Mutating a minibinder against molybdenum cofactor biosynthesis protein B

The target is molybdenum cofactor biosynthesis protein B from Pseudomonadota: MSKIDTNLPFLPVRIAVLTVSDSRTLETDTSGAALVARLEGAGHVLADRSIISDDADKIAAQLRKWIADPQVDVVITNGGTGVTGRDVTPEAFESVLEKRIEGFGELFRMLSYRKIGTSTIQSRALAGVAGGTYLFALPGSTGAVKDGWDDILVFQLDSRHRPCNFVELMPRLREGLKGNGHHD

The starting binder is: MTPEQREYIKKNVRDELADLKAAAEATGNPKVKDLMKLYEDMVALVDGGNVTDEELLAIKEEQESLYQ

Here is the predicted structure of the unmutated complex.
Amino acid sequence: MSKIDTNLPFLPVRIAVLTVSDSRTLETDTSGAALVARLEGAGHVLADRSIISDDADKIAAQLRKWIADPQVDVVITNGGTGVTGRDVTPEAFESVLEKRIEGFGELFRMLSYRKIGTSTIQSRALAGVAGGTYLFALPGSTGAVKDGWDDILVFQLDSRHRPCNFVELMPRLREGLKGNGHHD
Amino acid sequence: MTPEQREYIKKNVRDELADLKAAAEATGNPKVKDLMKLYEDMVALVDGGNVTDEELLAIKEEQESLYQ
Repeated sequence: MSKIDTNLPFLPVRIAVLTVSDSRTLETDTSGAALVARLEGAGHVLADRSIISDDADKIAAQLRKWIADPQVDVVITNGGTGVTGRDVTPEAFESVLEKRIEGFGELFRMLSYRKIGTSTIQSRALAGVAGGTYLFALPGSTGAVKDGWDDILVFQLDSRHRPCNFVELMPRLREGLKGNGHHD
Repeated sequence: MTPEQREYIKKNVRDELADLKAAAEATGNPKVKDLMKLYEDMVALVDGGNVTDEELLAIKEEQESLYQ
């Protein structure tokens, strides 16, 4: 059963937020603002915040910059996850991810189904790992961003969440990556 | 639509208006004020007491187009 163990220390993580939009600015980006308010309200640290157009190469370049940055533990994007020709965030993620967290997209759509019905199949939300960094792609609407945080990430990014959470795994994300012939 | 689906649409529109009002006060940005006016119209409809499933779906589609 999912719960927060208040006897465990809370371990803040450093989160970069990317809004993928052709039209939003920091002043109009209520989805990005909602994410920032939530992550800071939970006790995490905003490491960086950007808005980038729906351009797969620009998105991937920004993701690689954060993956290489030792001050960024987590990347959360919003926008560009639909099925139209302009929706390219999943393709940008696929170009940088080393491992997929398939269960994130599955759970997001399962929970979203109760709220929007079959429309959820059009949402290509996804997650994965690269270079010791967790990356999560959410849909662009403020409701979807709030859902992704409130239903999933608030728990999985909390080091006190039982039976498991992503934060407790962070020191082990790189084990075995370089010439893993079987440690020693 | 289920009652949960209807309330989800209403909640999202109301919450977005509240967020836009805060952003408009903080920045004075005319684009934020334009978005706020659109959401005021949506909230007036959802709070009117007789909103239909068709109207709620139209509101959801309009809201989604604004995030494109």

Every structure and change in binding described here is computed, not measured.

Binder Thr27, in helix 1, rests against target Glu27. Does Thr27His weaken the predicted interaction? Prediction: No, the interaction tightens, and His27 is kept. Histidine meets the same glutamate, perhaps with a broader surface, while binder Gln68 gains a backbone hydrogen bond with target Asp22.

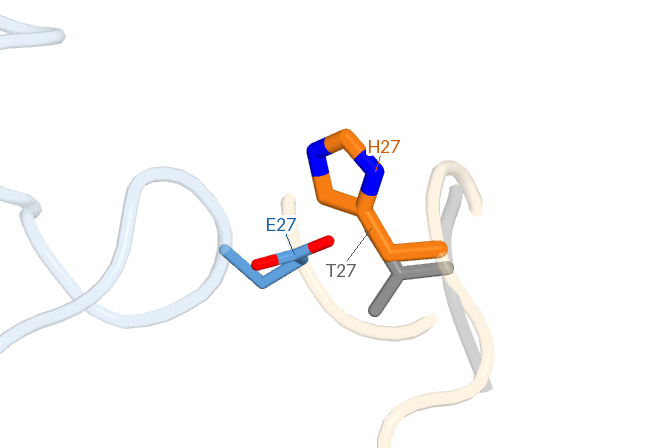
Thr27His beside target Glu27, with the old side chain gray, the new one orange and target residues blue. Dashes in these pictures mark polar contacts in a single prediction; the text goes by what most predictions agree on, which may be fewer bonds.

Binder Glu16, in helix 1, hydrogen-bonds to target Thr30 and Thr142. Would the Glu16Asn candidate be expected to bind less well than the running best? Prediction: Yes, less well, so Glu16 stays. No reliable bound arrangement emerges. Asparagine may be too short to bridge the threonines.

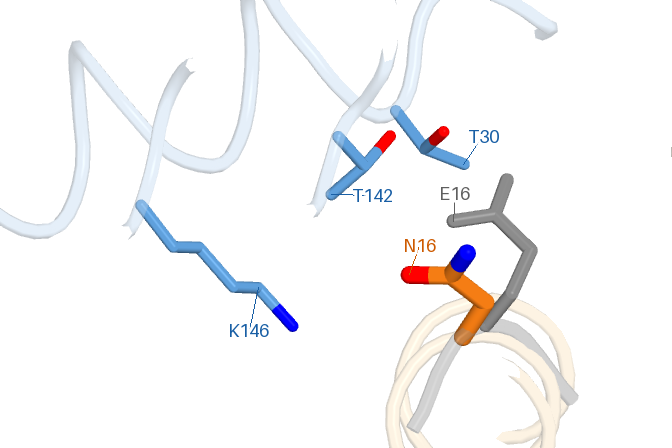
Glu16Asn with target Thr30, Thr142 and Lys146.

Binder Tyr8, in helix 1, lies against target Lys115, Ile116 and Asp147, hydrogen-bonding to the aspartate. Binder Tyr67, in helix 3, touches target Gly140 through Thr142 and makes a backbone hydrogen bond to target Arg24. True or false: Tyr8Leu with Tyr67Glu would favor predicted binding. Prediction: False; the pair would strongly disfavor it and is dropped. The binder's placement becomes uncertain, possibly because aromatic packing is lost at either site or both.

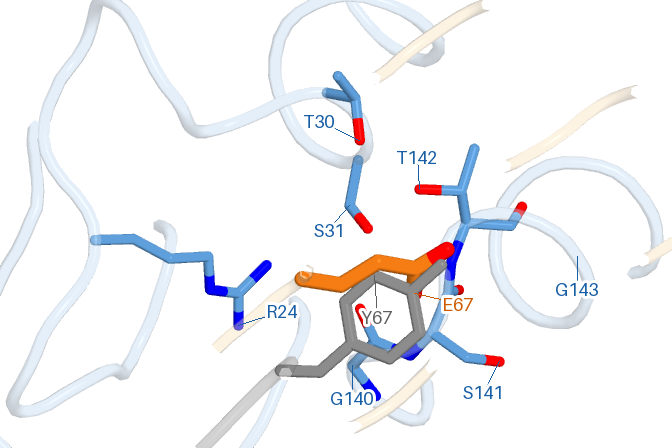
Tyr67Glu laid onto the earlier pose, near target Arg24, Gly140, Ser141 and Thr142.

Binder Gln5 grazes target Tyr113 through Gly117, while binder Tyr67 covers target Gly140 through Thr142. If the running best acquires Gln5Leu and Tyr67Phe, which direction would modelled binding move? Prediction: Sharply downward, most likely; neither is kept. No convincing complex forms. Each mutation removes a polar group, but their effects cannot be separated.

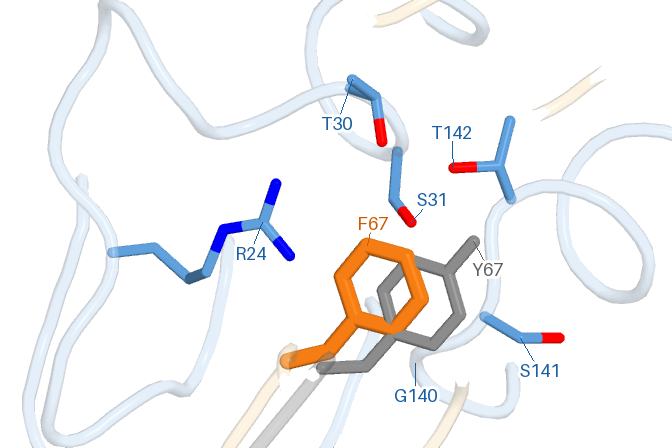
Tyr67Phe with target Arg24, Gly140, Ser141 and Thr142.

In helix 1, binder Glu4 skims target Arg114 and Lys115, and binder Ala23 just reaches target Glu27. Does Glu4Lys with Ala23Leu weaken the predicted interaction? Prediction: No, it tightens greatly, and both mutations carry forward. Binder Leu23 settles against target Thr28 and Thr30, and binder Tyr67 gains a hydrogen bond to the backbone of target Thr142. Binder Lys4 only brushes target Arg114. Leucine plausibly fills space that alanine leaves empty, though neither mutation is tested alone.

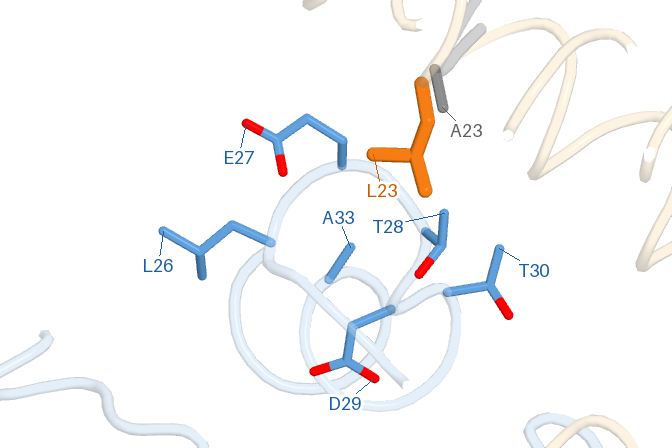
Ala23Leu with target Glu27, Thr28 and Thr30.

Binder Glu16 still bridges target Thr30 and Thr142. Would the Glu16Ala candidate be expected to bind less well than the running best? Prediction: Yes, far less well, and it is discarded. Its bound position is unresolved. Alanine's side chain cannot hydrogen-bond, and with the asparagine result this suggests that glutamate's reach and carboxylate matter.

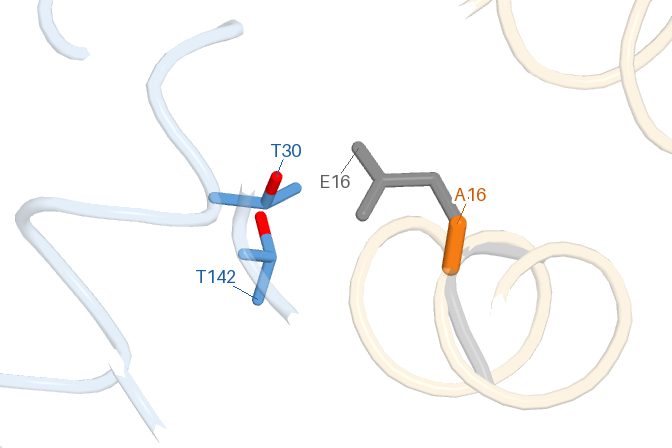
Glu16Ala with target Thr30 and Thr142.

Binder His27 leans on target Glu27. True or false: relative to the running best, His27Gln would favor predicted binding. Prediction: False; it would disfavor binding, so histidine stays. Glutamine still meets the glutamate, but binder Leu35 loses contact with target Thr28. A ring may support this patch better than either glutamine or threonine.

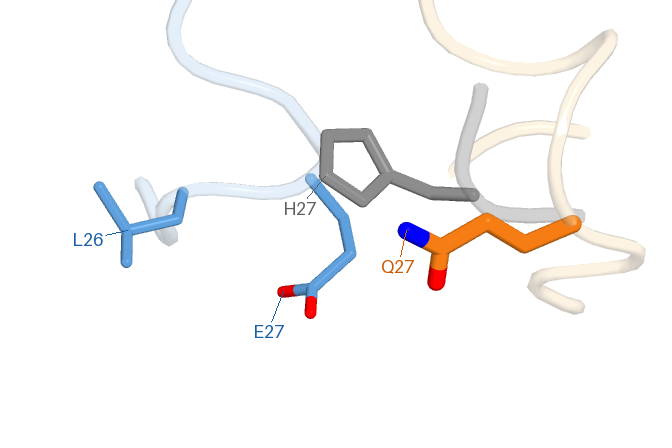
His27Gln with target Leu26 and Glu27.

Binder Tyr8 contacts target Lys115, Ile116 and Asp147, and binder Leu35, in helix 2, touches target Thr28. If the running best acquires Tyr8Arg and Leu35Ser, which way would modelled binding move? Prediction: Steeply downward, most likely, so both are dropped. No dependable pose appears. Arginine may be repelled by the target's lysine, and serine may be too small to replace leucine's packing.

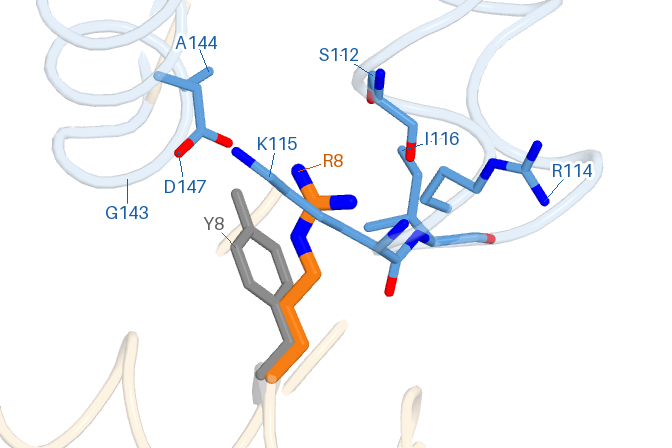
Tyr8Arg laid onto the earlier pose, near target Lys115, Ile116 and Asp147.

Binder Asp19 touches target Thr30 and forms a salt bridge with target Lys146. The binder's terminal Gln68 hydrogen-bonds to target Arg86 and, through its backbone, to target Ser21, Asp22 and Ser23. Does Asp19Tyr with Gln68Thr weaken the predicted interaction? Prediction: Yes, greatly; neither is retained. The binder cannot be placed reliably. Losing the charge pair is a plausible cause, although branched threonine could also disturb the terminal backbone.

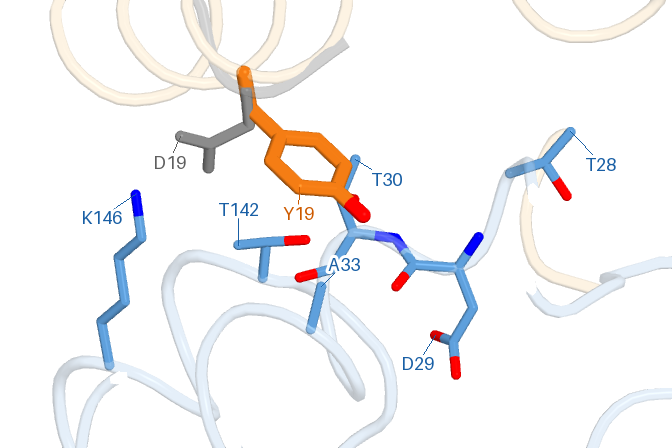
Asp19Tyr laid onto the earlier pose, near target Thr30 and Lys146.

Binder Asp15 lightly touches target Lys146, and binder Leu23 sits against target Thr28 and Thr30. Would a candidate with Asp15Gln and Leu23Met be expected to bind less well? Prediction: Yes, much less well, and the running best stands. With no trustworthy complex, the cause is uncertain: attraction to the lysine may fade, or flexible methionine may fit less snugly.

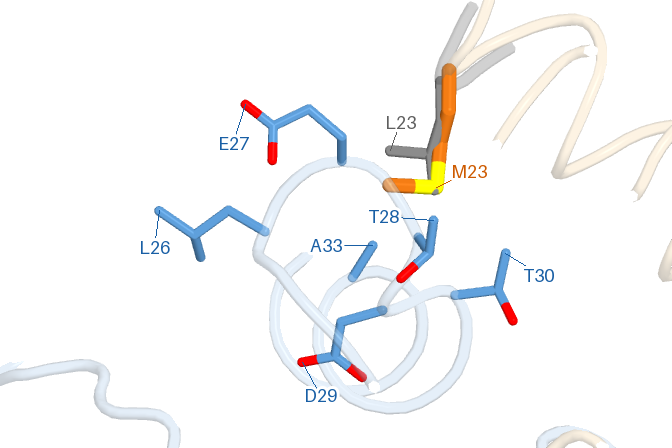
Leu23Met with target Thr28 and Thr30.

Binder Tyr8 hydrogen-bonds to target Asp147, and binder Asn29, in helix 2, contacts target Glu27. True or false: Tyr8Glu with Asn29His would favor predicted binding. Prediction: False; the pair would heavily disfavor it and is set aside. No clear binding mode emerges. Glutamate removes the ring and may repel the target's aspartate, while histidine's share is unknown.

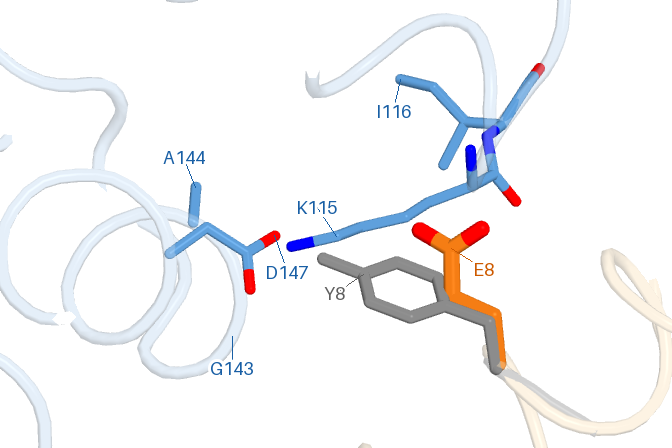
Tyr8Glu laid onto the earlier pose, near target Lys115, Ile116 and Asp147.

Binder Leu20, in helix 1, touches target Thr30, and binder Asn29 touches target Glu27. If the running best acquires Leu20Tyr and Asn29Gln, which direction would modelled binding move? Prediction: Upward, most likely, and both carry forward. Binder Tyr20 keeps the threonine contact, binder Gln29 has no lasting target partner, and binder Tyr67 loses its hydrogen bond to the backbone of target Thr142. These contacts do not explain the gain.

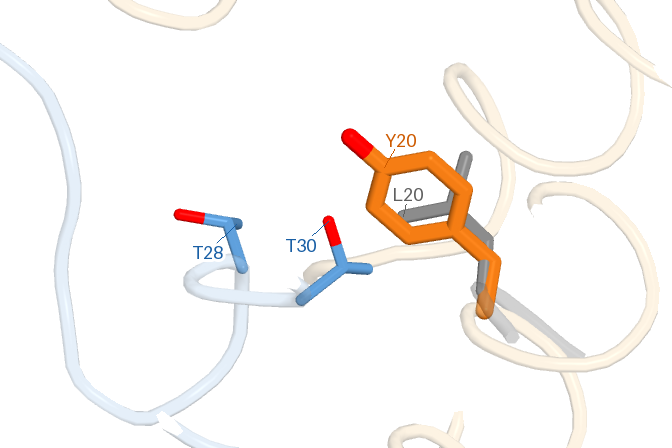
Leu20Tyr with target Thr28 and Thr30.

Binder Gln5 now rests on target Ile116, while binder Leu56, in helix 3, makes no consistent target contact. Does Gln5Ile with Leu56Ile weaken the predicted interaction? Prediction: Yes, severely, so neither is kept. Binder Ile5 still meets target Ile116 and binder Leu23 adds contacts with target Glu27 and Asp29, but binder Tyr8 stops packing against target Asp147. Isoleucine branches near the backbone and might unsettle either helix.

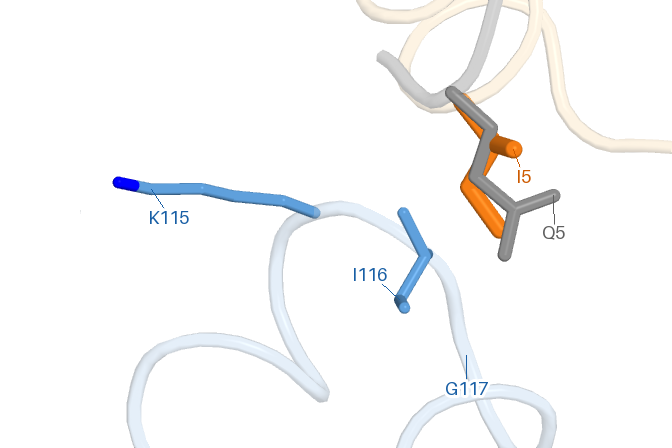
Gln5Ile with target Lys115, Ile116 and Gly117.

Binder Tyr20 lies against target Thr30. Would the Tyr20Phe candidate be expected to bind less well than the running best? Prediction: Yes, less well, so tyrosine stays. Phenylalanine reaches target Thr28 as well as Thr30, and binder Val32 gains contact with target Glu27. The hydroxyl appears useful, although the contacts do not show why.

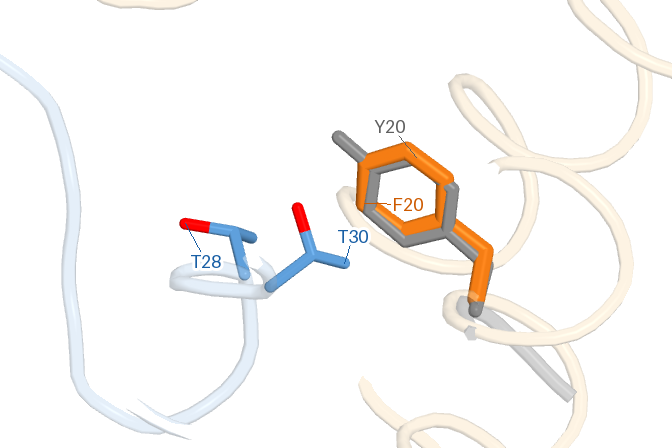
Tyr20Phe with target Thr28 and Thr30.

Binder Tyr20 and Leu23 both touch target Thr30, and the leucine also meets target Thr28. True or false: Tyr20Gln with Leu23Arg would favor predicted binding. Prediction: False; the pair would greatly disfavor it and is rejected. The complex is poorly defined. Flexible polar side chains probably cover the threonines' methyl groups less effectively.

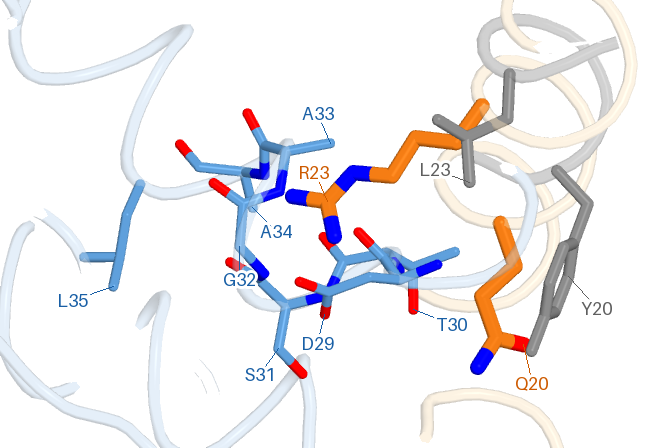
Leu23Arg and Tyr20Gln laid onto the earlier pose, near target Asp29, Thr30 and Ala33.

Binder Lys4 grazes target Arg114, and binder Leu23 nestles against target Thr28 and Thr30. If the running best acquires Lys4Glu and Leu23Tyr, which way would modelled binding move? Prediction: Far downward, most likely; neither is adopted. No credible pose results. Tyrosine may be too bulky here, though the charge reversal could also contribute.

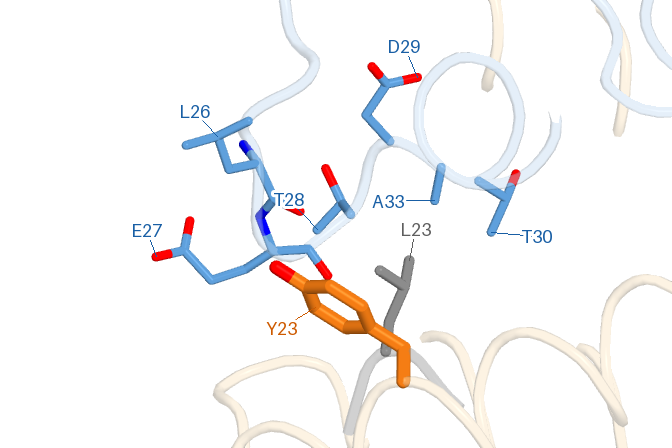
Leu23Tyr laid onto the earlier pose, near target Thr28 and Thr30.

Binder Tyr8 presses against target Lys115 and Ile116 and hydrogen-bonds to target Asp147. Does Tyr8Met weaken the predicted interaction? Prediction: Yes, markedly, so Tyr8 stays. This mutation alone leaves the binder without a reliable placement, suggesting that a hydrophobic chain cannot replace the ring and its hydroxyl.

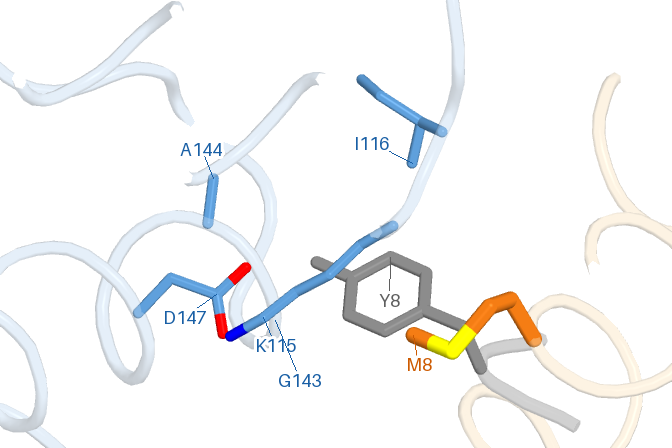
Tyr8Met with target Lys115, Ile116 and Asp147.

The best design overall carries Glu4Lys, Leu20Tyr, Ala23Leu, Thr27His and Asn29Gln. It has a confidently modelled interface and is predicted to bind far better than the start.

Its sequence is: MTPKQREYIKKNVRDELADYKALAEAHGQPKVKDLMKLYEDMVALVDGGNVTDEELLAIKEEQESLYQ

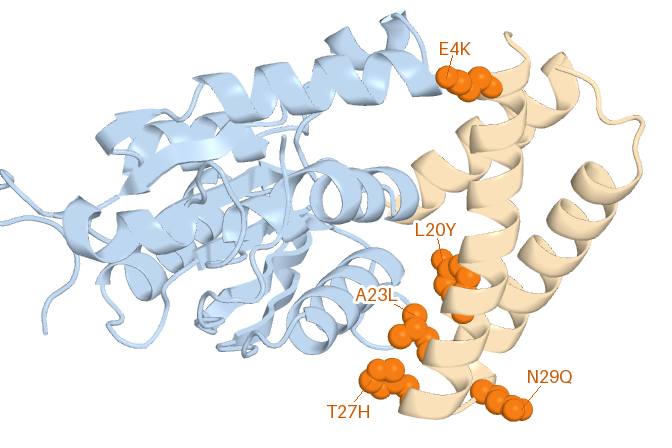
The whole final complex, with the target pale blue, the binder pale orange and side chains that differ from the start as orange spheres.

The predictions favor an interface carried mainly by binder helix 1. Position 8 prefers tyrosine, which can pack against target Lys115 and Ile116 while hydrogen-bonding to target Asp147. Position 16 prefers glutamate, long enough to link target Thr30 and Thr142. Single mutations also support tyrosine over phenylalanine at position 20, beside target Thr30, and histidine over threonine or glutamine at position 27, beside target Glu27.

Paired mutations give less certain support to binder Leu23 and Leu35 as medium-sized hydrophobic cover for target Thr28, and to binder Asp19 as the charge partner of target Lys146. The same caution applies to binder Gln5 against target Ile116, and to binder Tyr67 and Gln68 along the target loops around Gly140 and Asp22.

The predictions argue against replacing binder Tyr8 or shortening binder Glu16 and, more tentatively, against long, charged or aromatic side chains at position 23. Added contacts alone are a poor guide, since a candidate can gain them while its predicted binding falls.